Interviewer: What surface of the target does the binder cover?

Designer: The target is proteasome assembly chaperone 3 from Baetidae, possibly just one domain of it. The binder, a nanobody, covers a patch of beta strands and adjoining loops, where aromatic and aliphatic side chains lie beside several charged ones.

Interviewer: The target sequence is: MIGRGKLSSRTTADVKLNSIMIDDSIEPTTVNKPTKKQENGVIFSKPINGLHTDFFINSYTDRYFIIITQTGSIGTLLSVEKDTTRVEKEVAEVYTIKVLLGKDEEDVHTAARFLAGQLDLPKPILFSFCVKDLGINVLKSILQTLKEHLN

The starting nanobody is: QVQLVESGGGSVQAGGSLRLSCAASGSTSSIALMGWFRQAPGKEREGVAALHVGNGSTYYANSVKGRFTVSLDNAKNTVYLQMNSLKPEDTALYYCAALTVGDGGGGGGDPRLYWGQGTQVTVSA

In silico complex, binder last:
Amino acid sequence: MIGRGKLSSRTTADVKLNSIMIDDSIEPTTVNKPTKKQENGVIFSKPINGLHTDFFINSYTDRYFIIITQTGSIGTLLSVEKDTTRVEKEVAEVYTIKVLLGKDEEDVHTAARFLAGQLDLPKPILFSFCVKDLGINVLKSILQTLKEHLN
Amino acid sequence: QVQLVESGGGSVQAGGSLRLSCAASGSTSSIALMGWFRQAPGKEREGVAALHVGNGSTYYANSVKGRFTVSLDNAKNTVYLQMNSLKPEDTALYYCAALTVGDGGGGGGDPRLYWGQGTQVTVSA
Repeated sequence: MIGRGKLSSRTTADVKLNSIMIDDSIEPTTVNKPTKKQENGVIFSKPINGLHTDFFINSYTDRYFIIITQTGSIGTLLSVEKDTTRVEKEVAEVYTIKVLLGKDEEDVHTAARFLAGQLDLPKPILFSFCVKDLGINVLKSILQTLKEHLN
Repeated sequence: QVQLVESGGGSVQAGGSLRLSCAASGSTSSIALMGWFRQAPGKEREGVAALHVGNGSTYYANSVKGRFTVSLDNAKNTVYLQMNSLKPEDTALYYCAALTVGDGGGGGGDPRLYWGQGTQVTVSA
């Protein structure tokens, strides 16, 4: 059910759609290799630490879209992309996180980094979080649930 | 690029109904989610309802559940918000929003959120 999430309080003028460009689909659709079980998306519900939680998982050509809501609201939308960079002659992995909607708070960043890092998916992830408590026990339960449906 | 045009706002007495429309144009094939937000005077903007284009899943704020219905006409690229049993508390400027995934019009692959200009809904006691 959609409810009040931590949606951005910015005015429409402040959100003038000058956001990040997405999609590399200028070329024909990538051959659909079954890298994931969810070509058309998977919808299910499960309690996470005692709270009813709805999951939506969909794989698009260039990314995954994962909605996790305990309220029925969309909540905070953020994009997570893993980049490889060089630090002092070593290769390091760095996550770029961009909040599209909702409060840009550390708990959603930590959640996104943790889940993306542990899932290790071949494409970027767009998360929608409306989760009451993004503490480590909740995140571990969410991670296990996602692994059951993505691997 | 996606453009969104809302319509259907207006004034109505409590208990009445209104139907908002949001017509999407431009690169609409990349829209993954469409929804409605509202902002009342002196309050923060809040999500009202949303619909996932690919699977039809709907999401509602608790304050409108059972009274409002979001729906999509794919042939017209138009999302609707049917608002029944309206209350004075529903008075707000209502915005349509669209989330695109997989289309940035030039690479990058980052999702974008587009907004309409808003349509006013006023519910009198």

How should we read the results?

Designer: Every structure and every effect on binding discussed here is computed, and none is measured. Residues are numbered sequentially along each chain, without an antibody numbering scheme. Each variant is compared with the working design, the best so far.

Interviewer: What happens with glutamine in place of the binder's Asn55, in CDR2, and arginine in place of Leu99, in CDR3?

Designer: The pair is predicted to bind far more weakly. Asn55 lies against the target's Ile43 and Phe56, and Leu99 against its Phe65, Leu77 and Leu126. The variant has no reliable pose. A charge among those hydrophobic residues is a plausible cause, though this variant cannot separate the substitutions.

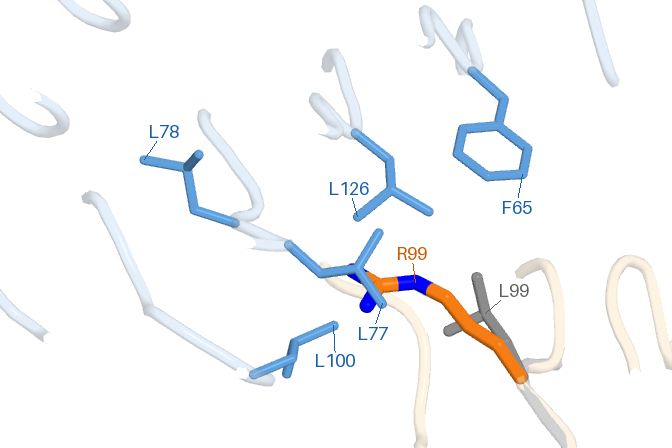
Arginine in place of Leu99, overlaid on the earlier pose near target Phe65, Leu77 and Leu126, with the old side chain gray, the new orange and target residues blue. Each close-up shows one of several predicted models, with close polar atoms joined by dashes; the text goes by what most predictions agree on, which may be fewer bonds.

Interviewer: And glycine in place of Asp110, in CDR3?

Designer: That is expected to hurt. The aspartate forms salt bridges with the target's Arg63 and Lys98, despite the like charge of its Glu81 nearby. Glycine only grazes Arg63, and the pose shifts. The lost attraction probably outweighs any relief from repulsion.

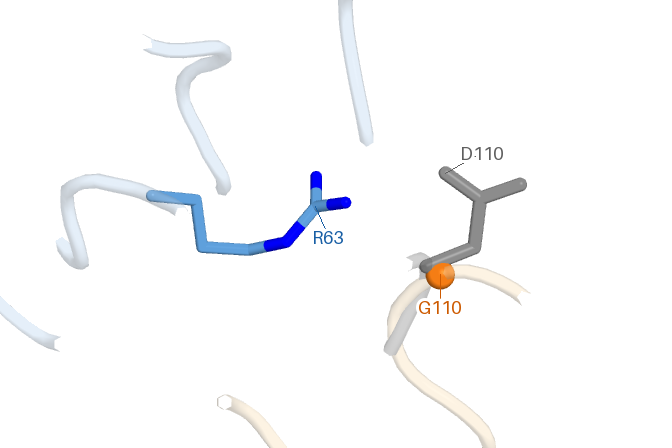
Glycine in place of Asp110, beside target Arg63.

Interviewer: What about isoleucine in place of Gly102, also in CDR3, with tyrosine in place of Asp110?

Designer: The predicted effect is negative. Isoleucine brushes the target's Tyr60 and Asp62, little more than glycine manages. Tyrosine skims its Arg63 and Glu81 without either salt bridge, so neither larger side chain finds much to hold.

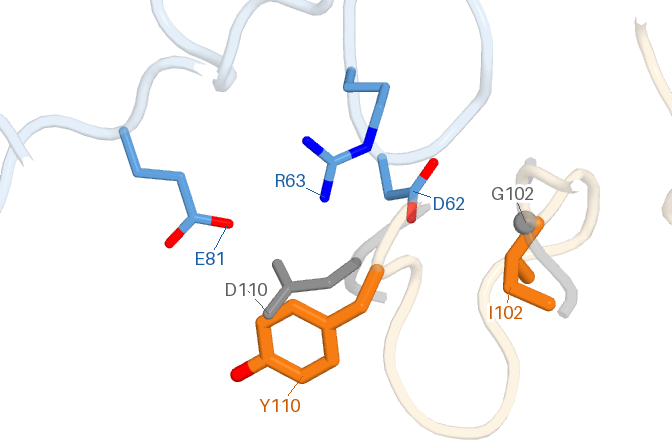
Isoleucine in place of Gly102 and tyrosine in place of Asp110, near target Asp62, Arg63 and Glu81.

Interviewer: How does asparagine in place of Arg112, in the same loop, fare?

Designer: It is inferior by the score. Neither side chain keeps a steady contact with the target, so direct contacts don't explain it. The pose does shift, and the binder's His52 loses its hydrogen bond to the target's Tyr60.

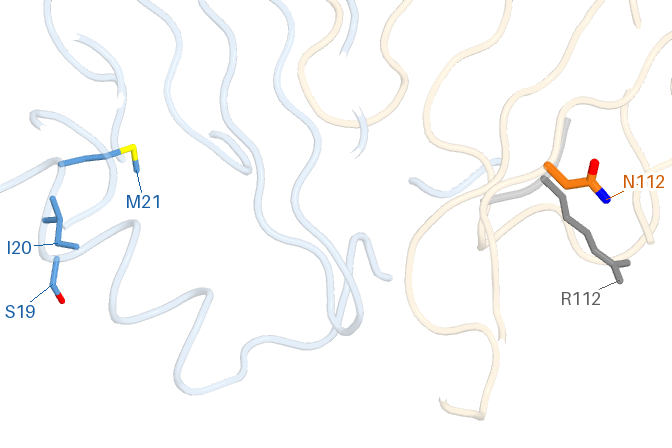
Asparagine in place of Arg112, with target Ser19, Ile20 and Met21.

Interviewer: Suppose the binder has valine in place of Gly109 and tryptophan in place of Asp110?

Designer: That is predicted to be strongly deleterious. Valine retains glycine's backbone hydrogen bond to the target's Arg63. Tryptophan spreads over the target's Ser79, Glu81, Thr96 and Lys98, but the salt bridges go. A large ring seems a poor trade for an acid on this polar patch, although valine may share the blame.

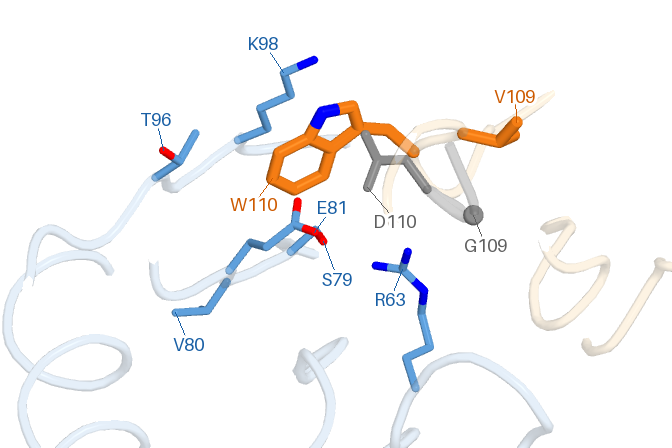
Valine in place of Gly109 and tryptophan in place of Asp110, near target Arg63, Ser79, Glu81 and Lys98.

Interviewer: What does valine in place of Tyr59, in CDR2, do?

Designer: It is expected to hurt badly. The tyrosine rests across the target's Ile67, Thr69, Gly72 and Ile74, and with valine no dependable pose emerges. Valine is hydrophobic, but presumably too short to span that surface.

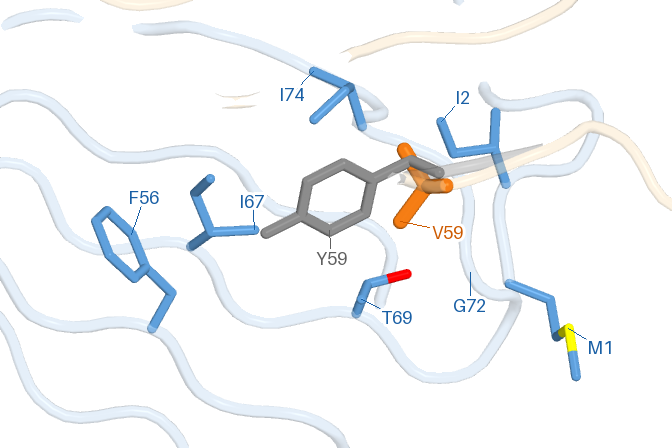
Valine in place of Tyr59, overlaid on the earlier pose near target Ile67, Thr69, Gly72 and Ile74.

Interviewer: And glutamine in place of Asn55 by itself?

Designer: This variant is predicted to bind more tightly and becomes the working design. The longer amide keeps the target's Ile43 and Phe56 and also reaches its Asn40. As the pose shifts, the binder's Thr28 and Ile31 meet the target's Ile2, and Thr28 forms a backbone hydrogen bond with its Gly3, so the benefit may be partly indirect. The result points to Arg99 as the trouble in the earlier pair.

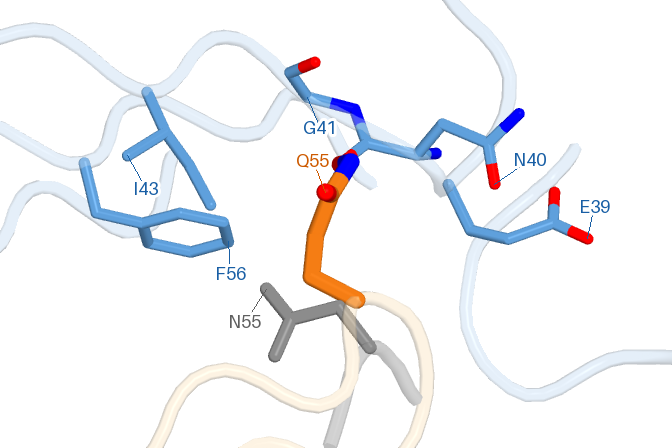
Glutamine in place of Asn55, near target Asn40, Ile43 and Phe56.

Interviewer: What about isoleucine in place of Ala32, in CDR1, with valine in place of Ser57, in CDR2?

Designer: The predicted effect is positive, and both carry forward. In the working design, alanine touches the target's Tyr60, while isoleucine covers its Phe65 too. Serine hardly reaches the target's Ile43, whereas valine sits against both Ile43 and Phe56. The binder's Gln55 lets go of Asn40. Fuller hydrophobic coverage probably explains the gain, but neither substitution can be credited alone.

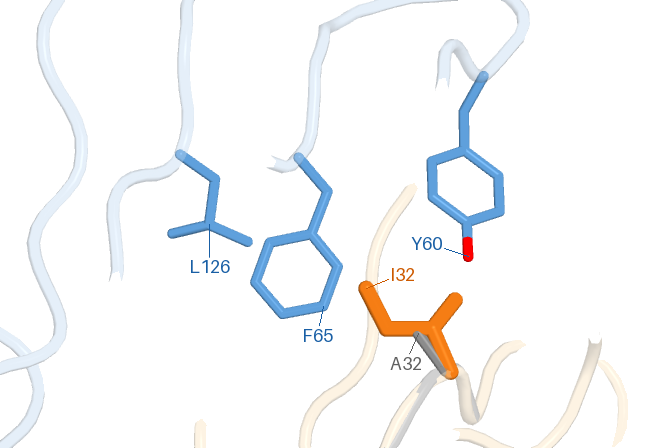
Isoleucine in place of Ala32, near target Tyr60, Phe65 and Leu126.

Interviewer: How about glutamate in place of Asp110?

Designer: It is predicted to be neutral, so aspartate stays. In the current pose, aspartate only brushes the target's Arg63, while glutamate forms a salt bridge with its Lys98. That brings no clear gain, but it suggests either acid suits this position.

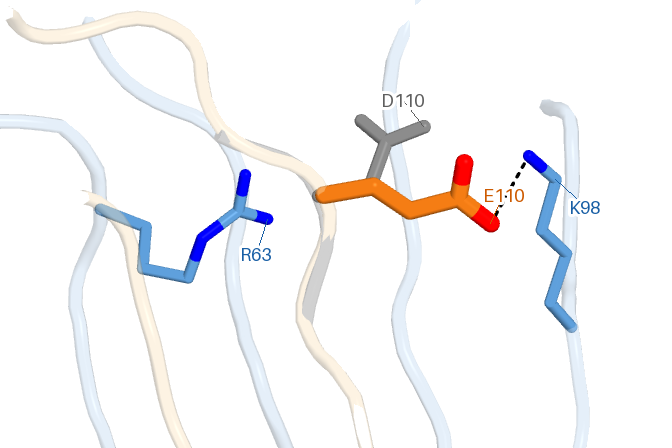
Glutamate in place of Asp110, near target Arg63 and Lys98.

Interviewer: And threonine in place of Tyr59?

Designer: Predicted binding is much weaker. Threonine touches the target's Phe56 and hydrogen-bonds to its Gly72 backbone, but gives up the ring's broad packing. The binder resettles, with its His52 leaving the target's Phe56, Tyr60 and Phe65 for Ile67. As with valine, a short branched side chain seems unable to replace the ring.

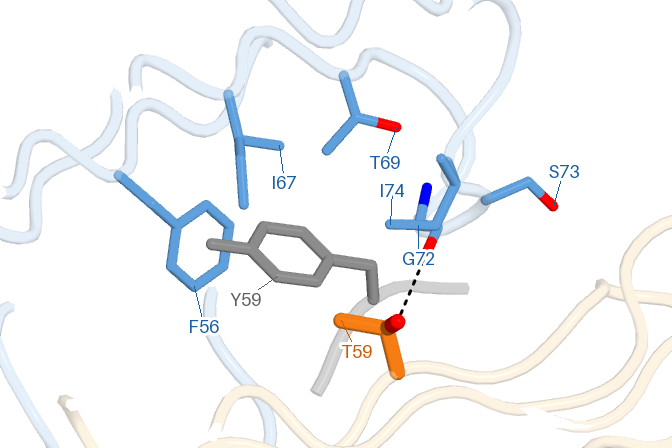
Threonine in place of Tyr59, near target Phe56, Ile67, Gly72 and Ile74.

Interviewer: What comes of glycine in place of Val57 and glutamate in place of Arg112?

Designer: The combination is predicted to be deleterious. Glycine loses valine's packing on the target's Ile43 and Phe56, leaving faint contact with its Ser19 and Ile43. Position 112 still has no steady partner. The lost packing is an obvious suspect, but replacing Arg112 alone is also unfavorable, so both may contribute.

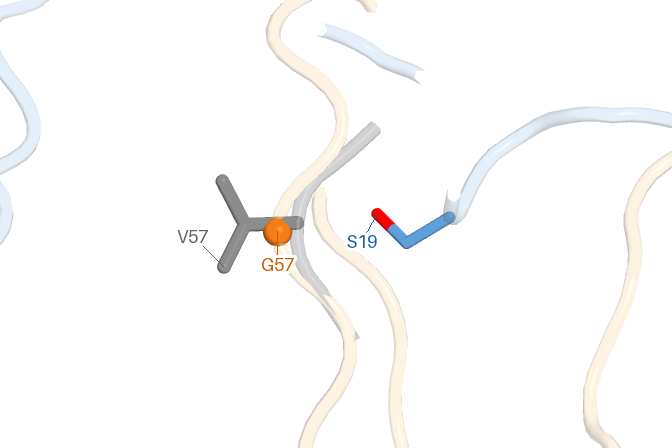
Glycine in place of Val57, with target Ser19.

Interviewer: And tyrosine in place of Leu33, in CDR1, with alanine in place of Pro111, in CDR3?

Designer: By the score, that is far inferior. Tyrosine adds the target's Phe65 and Ile67 to leucine's contact with Ile74, and alanine keeps proline's partners, the target's Arg63 and Leu126. However, the binder's Tyr59 loses Ile74, which its Phe37 now touches. The new ring may crowd Tyr59, or losing proline may loosen CDR3.

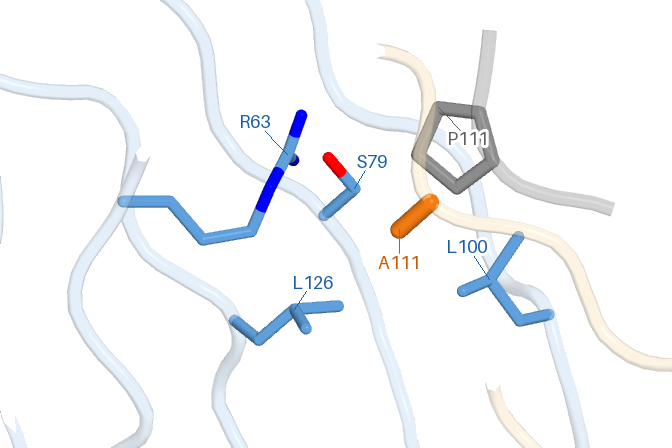
Alanine in place of Pro111, near target Arg63 and Leu126.

Interviewer: What of histidine in place of Gly56, in CDR2, and proline in place of Gly102?

Designer: Together they are expected to hurt. Histidine grazes the target's Thr30, where glycine has no steady contact, and proline, like glycine, just brushes its Asp62. The binder's Pro111 gains the target's Ser79. These contacts don't explain the decline, though the loops may need glycine's backbone freedom.

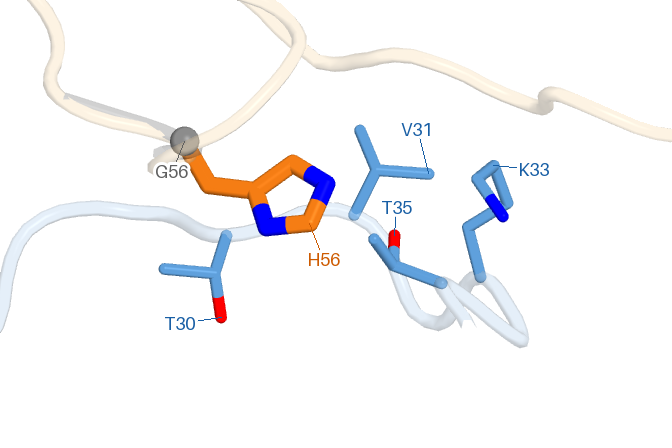
Histidine in place of Gly56, near target Thr30.

Interviewer: How does leucine in place of His52, in CDR2, compare?

Designer: It is superior by the score and joins the working design. Histidine lies on the target's Phe56 and Phe65 and hydrogen-bonds to its Tyr60. Leucine gives up that bond, keeps both phenylalanines and adds the target's Ile67. A nonpolar side chain probably suits these greasy surroundings better than a polar ring.

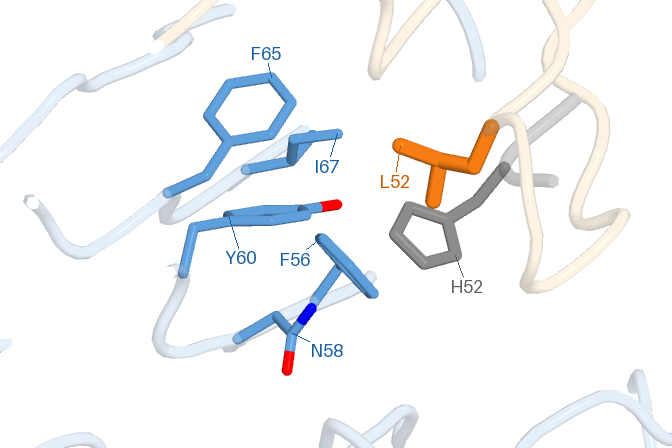
Leucine in place of His52, near target Phe56, Tyr60, Phe65 and Ile67.

Interviewer: And proline in place of Leu99?

Designer: The predicted effect is strongly negative. Of leucine's target partners, Phe65, Leu77 and Leu126, proline retains only Leu77, and the binder's Pro111 loses Leu126 too. New contacts with the target's Asn40 and Leu100 don't compensate. Taken with the arginine result, this suggests the site needs a nonpolar side chain with reach, though proline may also distort the backbone.

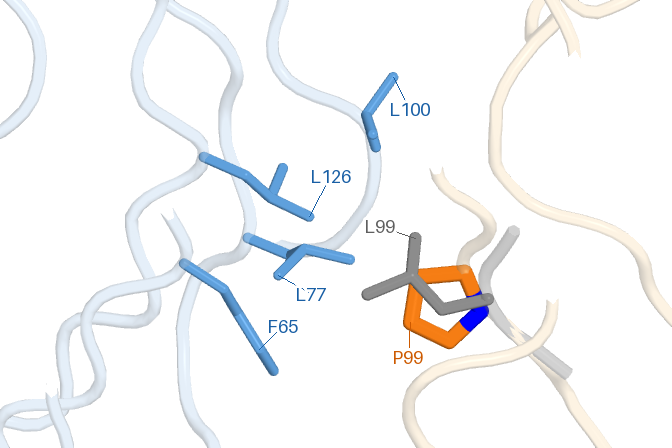
Proline in place of Leu99, near target Phe65, Leu77 and Leu126.

Interviewer: What happens with tryptophan in place of Leu33?

Designer: The variant is predicted to bind more weakly. Tryptophan trades the target's Ile74 for its Phe65, which the binder's Leu99 then loses, while Gln55 gains a hydrogen bond to the target's Asn40 backbone. As with tyrosine here, a bulky ring appears to disturb a neighbor's packing.

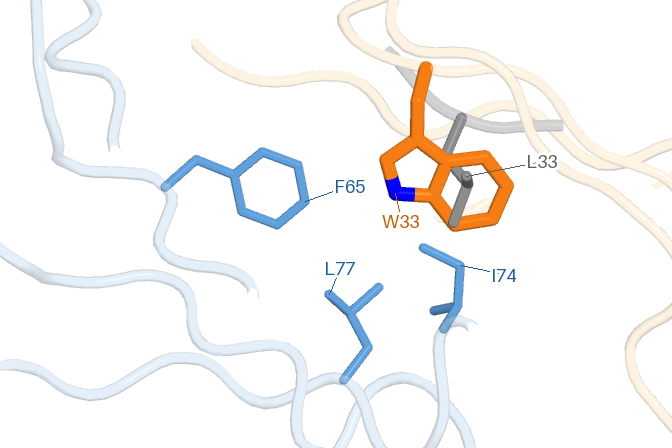
Tryptophan in place of Leu33, near target Phe65, Ile74 and Leu77.

Interviewer: And alanine in place of Leu52?

Designer: Predicted binding is about the same, and leucine stays. Alanine keeps the target's Phe56 but not its Phe65 or Ile67, while the binder's Leu33 moves onto Phe65 and may compensate. Leucine's earlier advantage may therefore owe more to removing histidine than to extra packing.

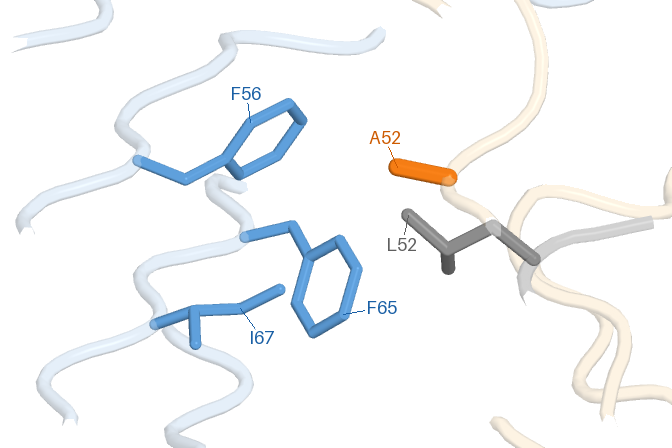
Alanine in place of Leu52, near target Phe56, Phe65 and Ile67.

Interviewer: What about threonine in place of Gly109?

Designer: That is predicted to be neutral and is not kept. Glycine here only skims the target's Asp62 and Arg63, whereas threonine's backbone hydrogen-bonds to Arg63. The binder's Thr28 and Ile31 also pick up contacts at the target's N terminus, without any clear benefit.

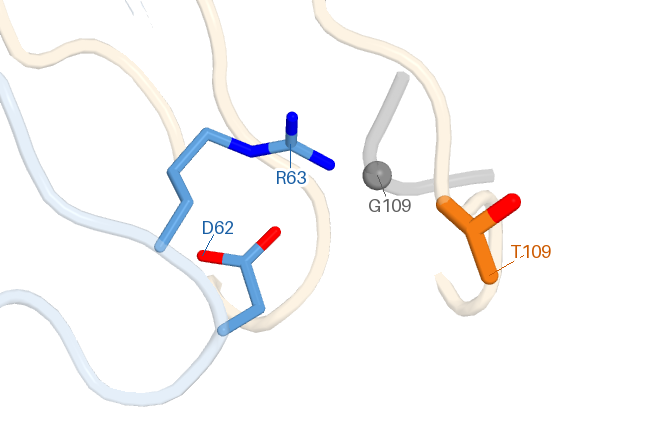
Threonine in place of Gly109, near target Asp62 and Arg63.

Interviewer: Which design comes out best overall?

Designer: The one carrying Ile32, Leu52, Gln55 and Val57. It is predicted to bind far more tightly than the starting nanobody, with a confidently modelled interface.

Its sequence is: QVQLVESGGGSVQAGGSLRLSCAASGSTSSIILMGWFRQAPGKEREGVAALLVGQGVTYYANSVKGRFTVSLDNAKNTVYLQMNSLKPEDTALYYCAALTVGDGGGGGGDPRLYWGQGTQVTVSA

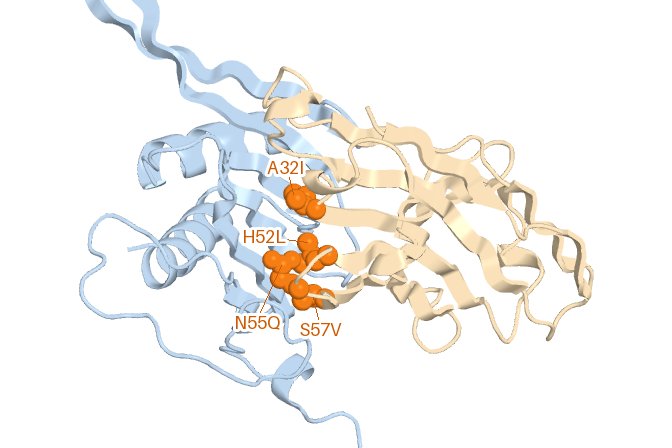
The final complex, with the target pale blue, the binder pale orange and the side chains that differ from the start as orange spheres.

Interviewer: So what does this target want from a binder?

Designer: The predictions favor well-fitted hydrophobic coverage of its strands. The binder's Tyr59 spans the target's Ile67, Thr69, Gly72 and Ile74, and its Leu99 meets Phe65, Leu77 and Leu126. Shortening either is very costly, and a charge at 99 appears to be too.

Around them, the predictions favor leucine over a bulky ring at binder position 33, leucine or alanine at 52, and glutamine at 55. Isoleucine at 32 and valine at 57 are favored as a pair, covering the target's Tyr60, Phe65 and Ile43. The binder's Phe37, Leu113 and Trp115 rest on the target's Leu101, though their importance is untested.

At the charged edge, the predictions favor an acid at binder position 110, facing the target's Lys98, and keeping Arg112 despite its lack of steady contacts. Avoid trading that acid for glycine or a ring, and avoid adding bulk just to gain contacts, especially where it could displace Tyr59 or Leu99.